# Designing a minibinder for a Sphingomonadales NAD(P)H-binding protein

Target, an NAD(P)H-binding protein from Sphingomonadales: MRIVMTGATGLVGGLLVHKLGEHDLSLVGRRPVADAPVRTKQLVGPIADWPKLVSQSSFDVAICCLGTTIRAAGSRVAFAAVDRDAVADFAAAARAAGARQFLMVSSVGASPEARNFYLKTKGEAEAAAQAAGFEQLDIFRPGLLRGHRTGKHRPGEAFMMAVSPITDLLTPHVFDQYRSIAAETVACAIAASIGREGSNTRILENRDMLRLAGIR

Starting binder: GKKEKEKMKKAIIRIMALMRLVEALGNLYIEKEAKKKGLSKEEVEDEKNLLKDIRKQIDKKAKKLL

Co-folded model of the target and the binder:
């Protein structure tokens, strides 16, 4: 299948690009991906140019692994420009280029009604993808991503990780979607979902991704 | 029966009360870490809102069981 993908420099995206060897892969990004597989096409330019870059070809599937943090972006405005606005523009451009399936990485708890700004922004990005009108829309909402040993979590995340063993004893399976998940598992679940049957939107949480990756 | 359903409802209500306690303890932890790490008021608010969003999602799931 012809796949256009963005977010390949991220944790999940960086793993995913190496799982798509049977497909015709084009990467859209602000910088070249140094470790991209051989024969991967790269469409490099500022975010404002991404719709134009995508429009130069036709695609069957679009994958969005864009994600930053408010701290890494430097402000809430800069964060939303990437995690909401660029996602919306990429989804619209991919749909216009013929993509019928859109697979996106969001986050557990994402909602346009969320009080937390990060989760609200992710929810707004999901809504924009829904508005683009894909035949298949897969929204992956992982819990805490594991992949590198940087070790720093925000205080709320650290607290939930510390209390999760106790809360799991009292409320089995209630917190499954909030638990940590390997970025490799998320990437495997996305790869397994490419070309799926149906005409619907799916919300995939930790349990679904573990099942799709064959872990259980 | 009817007794078993009432026991289930009480257990669900206790779980919802537990989650509010977990949120309250988490907010105290966030305040302590904020002083230690020098977090801004905005960052503290976002961390507390994360815990509140999680608790509200759990409440929604629990209410469907009642």
């Amino acid at each position: 299948m012809r796949i256009v993908m963005t977010g390949a420099t991220g944790l999940v995206g960086g793993l995913l690009v190496h799982k798509l060897g049977e497909h015709d892969l084009s990467l859209v990004g602000r910088r070249p991906v140094a470790d991209a597989p051989v024969r991967t096409k790269q469409l490099v330019g500022p975010i404002a140019d991404w719709p134009k870059l995508v429009s130069q070809s036709s695609f069957d599937v679009a994958i969005c692994c864009l994600g930053t943090t408010i701290r890494a972006a430097g402000s809430r405005v800069a964060f939303a420009a990437v995690d909401r606005d660029a996602v919306a523009d990429f989804a619209a451009a991919a749909r216009a280029a013929g993509a019928r399936q859109f697979l996106m990485v969001s986050s557990v708890g994402a909602s346009p009604e969320a009080r937390n700004f990060y989760l609200k922004t992710k929810g707004e990005a999901e809504a924009a993808a829904q508005a683009a009108g894909f035949e298949q829309l897969d929204i992956f909402r992982p819990g805490l991503l594991r992949g590198h040993r940087t070790g720093k979590h925000r205080p709320g995340e650290a607290f939930m990780m510390a209390v999760s063993p106790i809360t799991d004893l009292l409320t089995p399976h209630v917190f499954d979607q909030y638990r940590s998940i390997a970025a490799e598992t998320v990437a495997c679940a996305i790869a397994a979902s490419i070309g799926r049957e149906g005409s619907n939107t799916r919300i995939l949480e930790n349990r679904d991704m573990l099942r799709l990756a064959g872990i259980r | 029966g009817k007794k078993e359903k009432e026991k289930m409802k009480k257990a669900i209500i206790r779980i919802m009360a537990l989650m509010r306690l977990v949120e309250a303890l988490g907010n105290l932890y966030i305040e302590k870490e904020a002083k230690k790490k020098g977090l801004s008021k905005e960052e503290v608010e976002d961390e507390k809102n994360l815990l509140k969003d999680i608790r509200k999602q759990i409440d929604k799931k629990a209410k469907k069981l009642l």

Every structure and outcome here is a computed prediction, not a laboratory measurement.

## D46→N + L50→Y

In the model, does D46→N + L50→Y tighten or loosen the complex? It tightens it greatly, and this design becomes the running best.

The starting binder has no reliable placement on the target. Now, on its second helix, N46 hydrogen-bonds to target N116 and the backbone of F117, while Y50 lies against target N116, L119, G156 and E157. An amide that can both donate and accept hydrogen bonds, beside a broad ring, plausibly anchors the helix, though neither mutation can be credited alone.

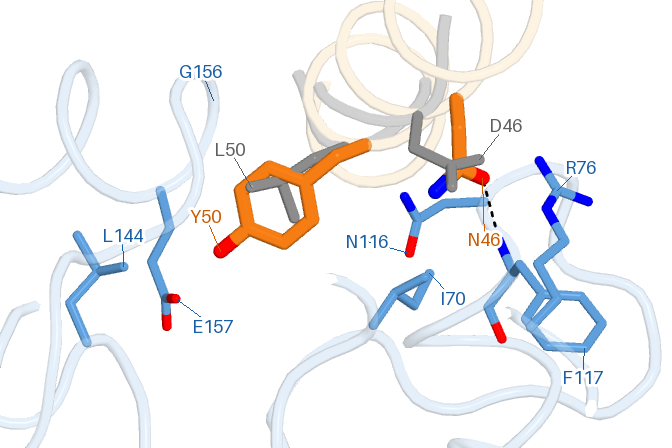
D46→N + L50→Y near target N116, F117, G156 and E157, with old side chains gray, new ones orange and target residues blue. Throughout, dashed lines are the polar contacts of just the one model drawn; a bond that most other predictions lack is treated as absent in the text.

## L25→M + K56→W

Is L25→M + K56→W likely to make the binder stickier? No, it is likely about unchanged, so the running best stays.

On the first helix, methionine meets target F159 just as leucine does. W56 replaces a positive charge near target R115 with a ring touching target E113. Binder L51 and I58 lose contacts, which may offset any benefit.

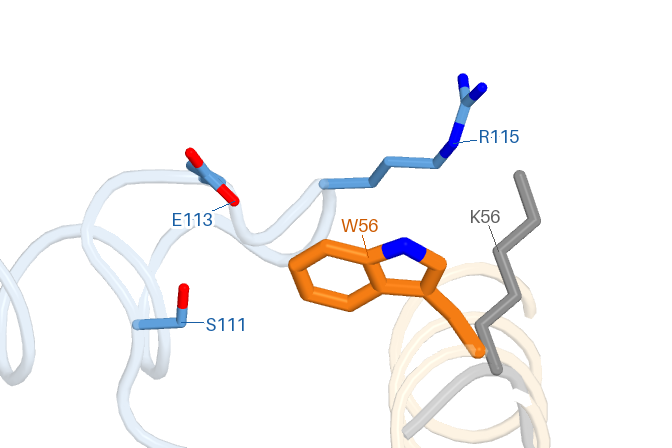
K56→W beside target S111, E113 and R115.

## A11→E + K52→R

Is the A11→E + K52→R variant predicted to bind more tightly than the running best? Yes, it is, and both mutations are carried forward.

Binder A11 has no steady contact, and E11 only grazes target T171. R52 keeps lysine's like charge near target R115 but now rests against it. Elsewhere, binder R14 gains a hydrogen bond to the backbone of target L170, and K56 no longer sits close to that target arginine. These indirect shifts may help, but the cause is unclear.

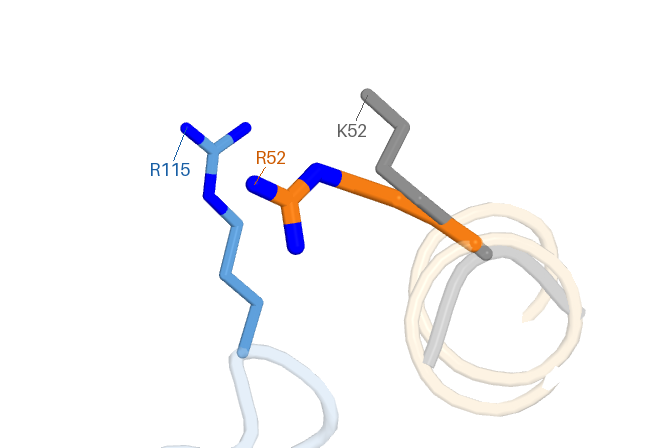
K52→R beside target R115.

## E33→Y + E47→K

Would switching to E33→Y + E47→K improve our predicted hit? No, it is a large setback, and the pair is dropped.

In the running best, binder E33 touches target P155, while E47 forms a salt bridge with target R154 and a hydrogen bond to the G156 backbone. The new design has no dependable placement. A lysine facing arginine probably turns attraction into repulsion, although the bulky tyrosine may contribute.

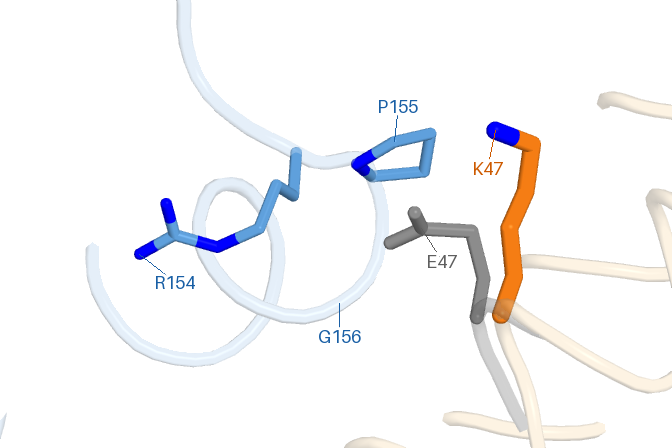
E47→K with target R154, P155 and G156.

## L51→N

Does L51→N tighten or loosen the modelled complex? Neither, so leucine stays.

Binder L51 leans on target M160, which the polar asparagine only brushes. Contacts along the first helix are both gained and lost. This particular hydrophobic contact seems dispensable.

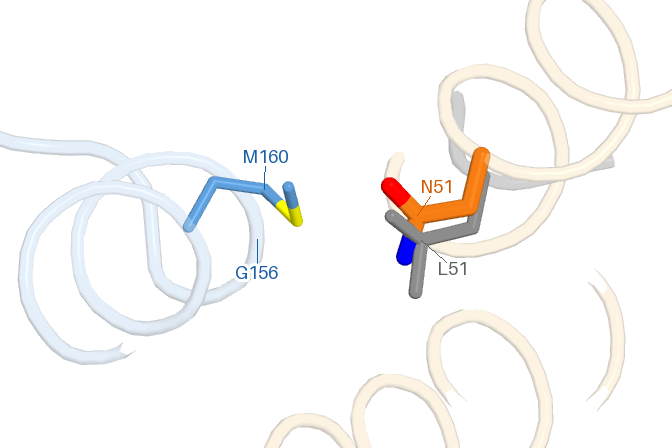
L51→N near target G156 and M160.

## Q57→Y

Is Q57→Y likely to make the binder stickier? No, it is likely less sticky, and Q57 is retained.

Glutamine hydrogen-bonds to the backbone of target G109. Tyrosine instead reaches target V108, Q177 and Y178 and hydrogen-bonds to E205. The new partners apparently fail to make up for the backbone bond, so a wider reach need not mean a better fit.

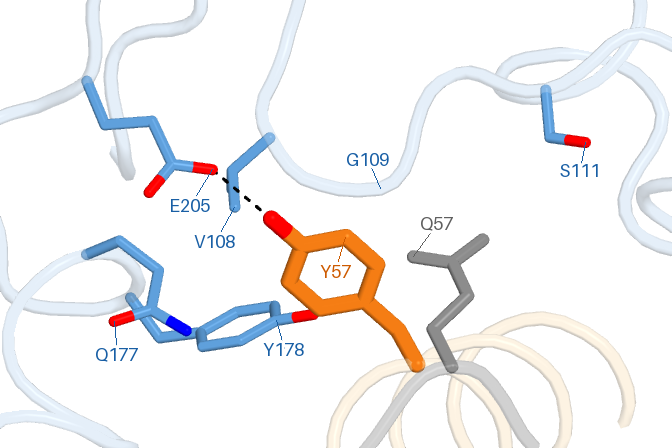
Q57→Y among target V108, G109, Q177, Y178 and E205.

## L18→H + Y50→H

Should the L18→H + Y50→H variant bind more tightly than the running best? No, predicted binding is much weaker, and neither mutation is kept.

Binder L18 sits against target T167, L170 and T171; histidine adds a hydrogen bond to T167 but loses T171. H50 keeps target N116 and hydrogen-bonds to R154, but gives up L119, G156 and E157. New polar bonds seem a poor trade for the lost packing, though the two effects cannot be separated.

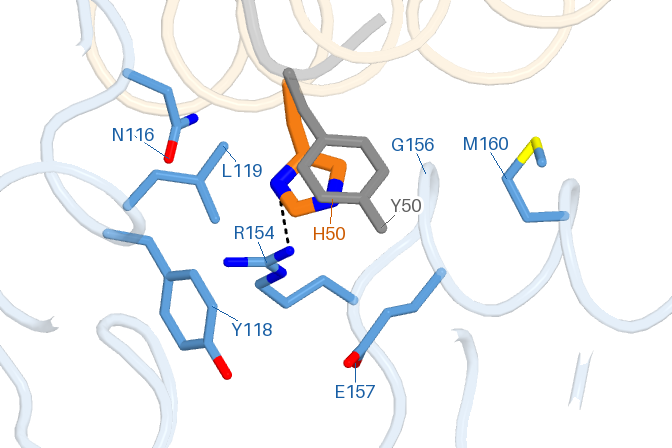
Y50→H near target N116, L119, R154, G156 and E157.

## R14→L + Y50→K

Would adopting R14→L + Y50→K improve the modelled hit? No, it is a major setback, and the running best stands.

The model can no longer place the binder with confidence. Leucine cannot make the side-chain hydrogen bond from binder R14 to the target L170 backbone, and lysine replaces the broad Y50 ring with a flexible positive charge near target R154. Either could hurt.

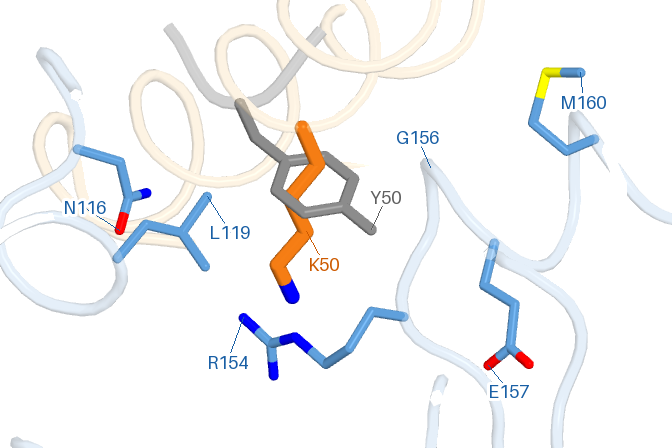
Y50→K with target N116, L119, R154 and E157.

## E47→Q + I54→A

In the model, does E47→Q + I54→A tighten or loosen the complex? It loosens it, so the pair is set aside.

Neutral Q47 hydrogen-bonds to the backbones of target G156 and E157 but cannot form the salt bridge with R154. A54 still touches target Y178 but, unlike isoleucine, misses M160. Lost charge pairing and lost bulk are both plausible causes.

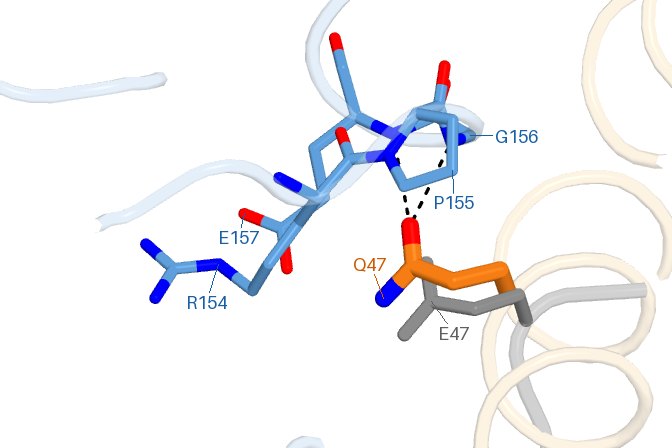
E47→Q beside target R154, P155, G156 and E157.

## I30→S + E47→D

Is I30→S + E47→D likely to make the binder stickier? No, it is likely less sticky, and both are discarded.

Binder I30 covers target P155 and G156, which serine hardly reaches. D47 keeps its negative charge and the bond to the target G156 backbone, yet loses the R154 salt bridge. Side-chain length may matter at either position.

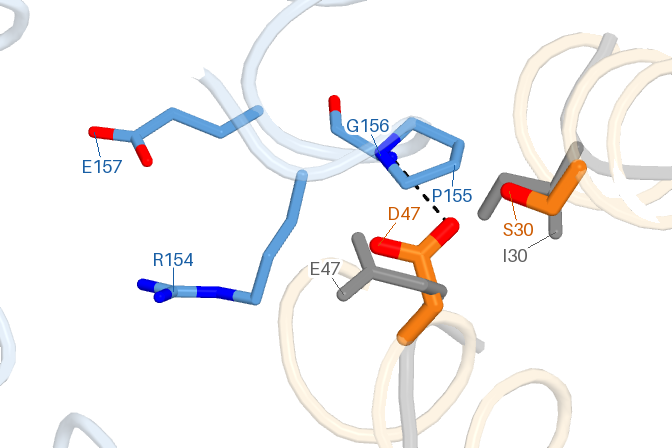
E47→D + I30→S around target R154, P155 and G156.

## E42→Q + K61→V

Is the E42→Q + K61→V variant expected to bind more tightly than the running best? No, expected binding is far weaker, and it is not carried forward.

Binder E42 loses its salt bridge to target R76 on becoming glutamine. V61 contacts target F175 and Y178, but gives up lysine's hydrogen bond to Q177 and salt bridge to E205. Removing two charge pairs at once probably outweighs the added hydrophobic contact.

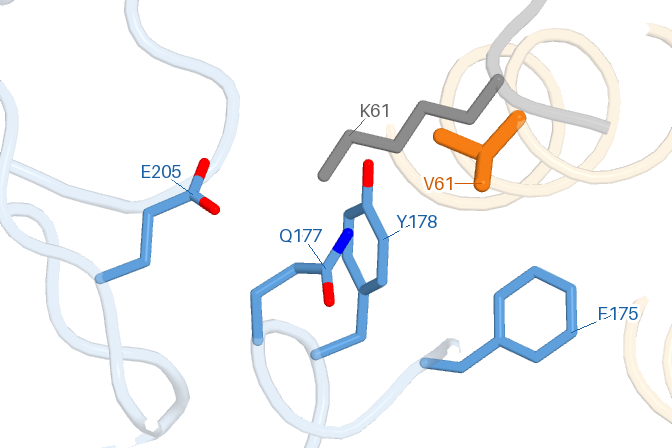
K61→V among target F175, Q177, Y178 and E205.

## L51→M + K61→I

Would moving to L51→M + K61→I improve our predicted hit? No, it is a setback, and the running best holds.

M51 keeps leucine's contact with target M160 and adds F159. I61 merely skims target V174 and Q177, without lysine's polar bonds. Since position 51 tolerates asparagine, losing the lysine is the likelier cause, though it is not tested alone.

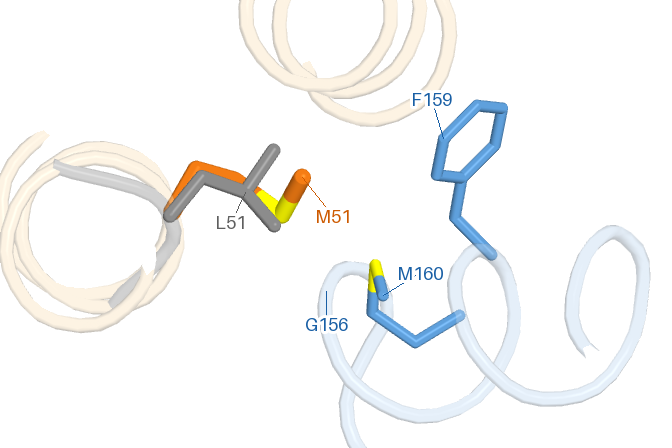
L51→M near target G156, F159 and M160.

## Y50→M

Does Y50→M tighten or loosen the computed complex? It loosens it, and tyrosine stays.

Methionine retains target N116 and E157 but loses L119 and G156, and binder I54 slips off target M160. This single mutation shows that Y50 matters in the model, perhaps because its ring spans both the target's N116 loop and the helix containing G156.

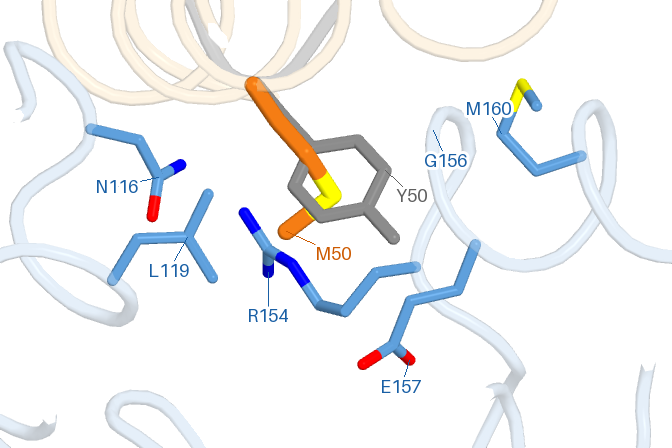
Y50→M near target N116, L119, G156 and E157.

## I30→V + Y50→L

Is I30→V + Y50→L likely to make the binder stickier? No, it is likely less sticky, so neither is adopted.

Valine keeps isoleucine's contact with target P155 but loses G156. Leucine, the starting residue at binder position 50, reaches target N116, L119 and G156 but not E157. Both smaller side chains cover less of the target, which may explain the decline.

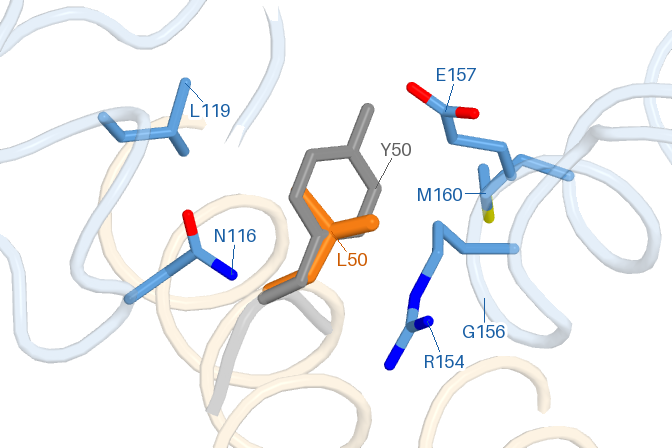
Y50→L near target N116, L119, G156 and E157.

## I15→F

Is the I15→F variant predicted to bind more tightly than the running best? Yes, much more tightly, and it becomes the new running best.

On the first helix, isoleucine touches target T171 and V174. Phenylalanine meets T171, P172 and F175, while binder I12 picks up target V174 and F175, and binder V22 reaches target M160. The ring seems to fit this largely hydrophobic loop better. The gain comes despite lost contacts, including binder R14's hydrogen bond.

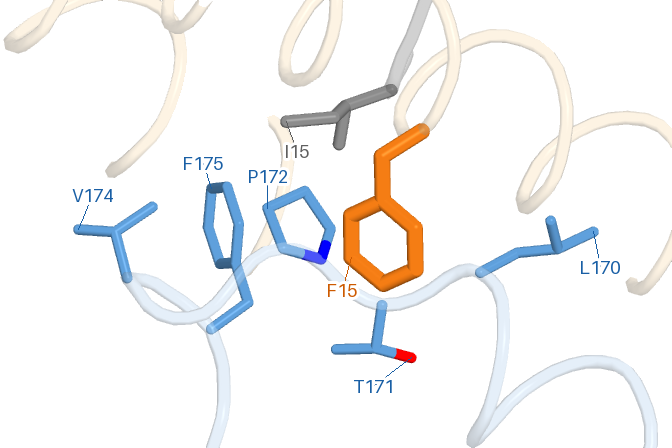
I15→F against target T171, P172, V174 and F175.

## N49→E + Y50→F

Would switching to N49→E + Y50→F improve the modelled hit? No, it is a large setback, and both mutations are dropped.

Binder N49 touches target R115 and N116, but glutamate keeps only N116. Lacking tyrosine's hydroxyl, F50 keeps target L119 and gains R154 while losing N116, G156 and E157. Binder N46 also loses its side-chain bonds to target N116 and F117. Either mutation could be disturbing this anchor.

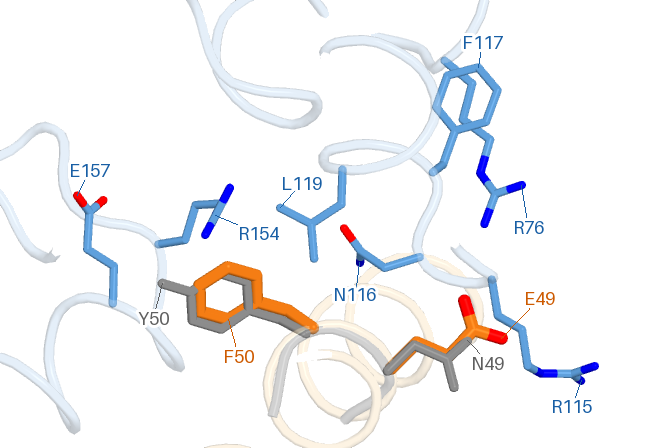
N49→E + Y50→F near target R115, N116, F117, L119 and R154.

## The best design

The best design carries A11→E + I15→F + D46→N + L50→Y + K52→R. It is predicted to bind far better than the start, with a confidently modelled interface.

Final binder: GKKEKEKMKKEIIRFMALMRLVEALGNLYIEKEAKKKGLSKEEVENEKNYLRDIRKQIDKKAKKLL

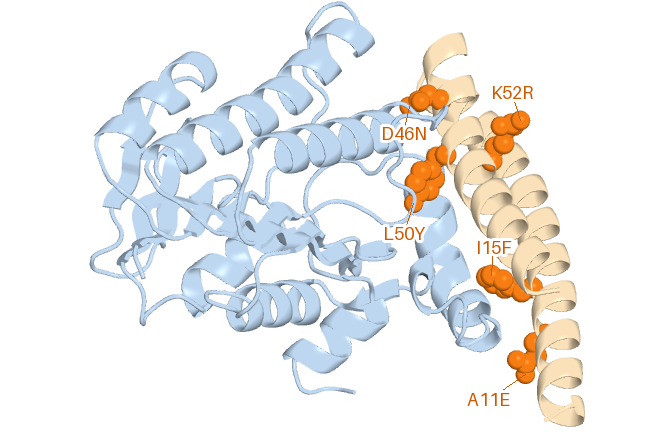
The whole final complex, with the target pale blue, the binder pale orange and side chains that differ from the start as orange spheres.

## What this target wants

The predictions favor two anchors. On the binder's first helix, aromatic F15 and neighboring I12 cover the target's T171–F175 loop. On the second, the N46 amide hydrogen-bonds to target N116 and F117, while Y50 bridges toward L119, G156 and E157. Every design replacing Y50 fares worse, though only methionine is tested alone.

Around these anchors, the predictions favor binder Q57 for its bond to the target G109 backbone. Evidence from paired mutations also supports keeping hydrophobic L18, I30 and I54, acidic E42 and E47, and the long, charged K61. The salt bridges of those charged residues are absent from the final model, so their role is less certain. Binder position 51 appears more forgiving.

The predictions argue against tyrosine at binder position 57 and, more tentatively, against a positive charge facing target R154, smaller side chains at 30 and 54, and branched hydrophobic residues at 61.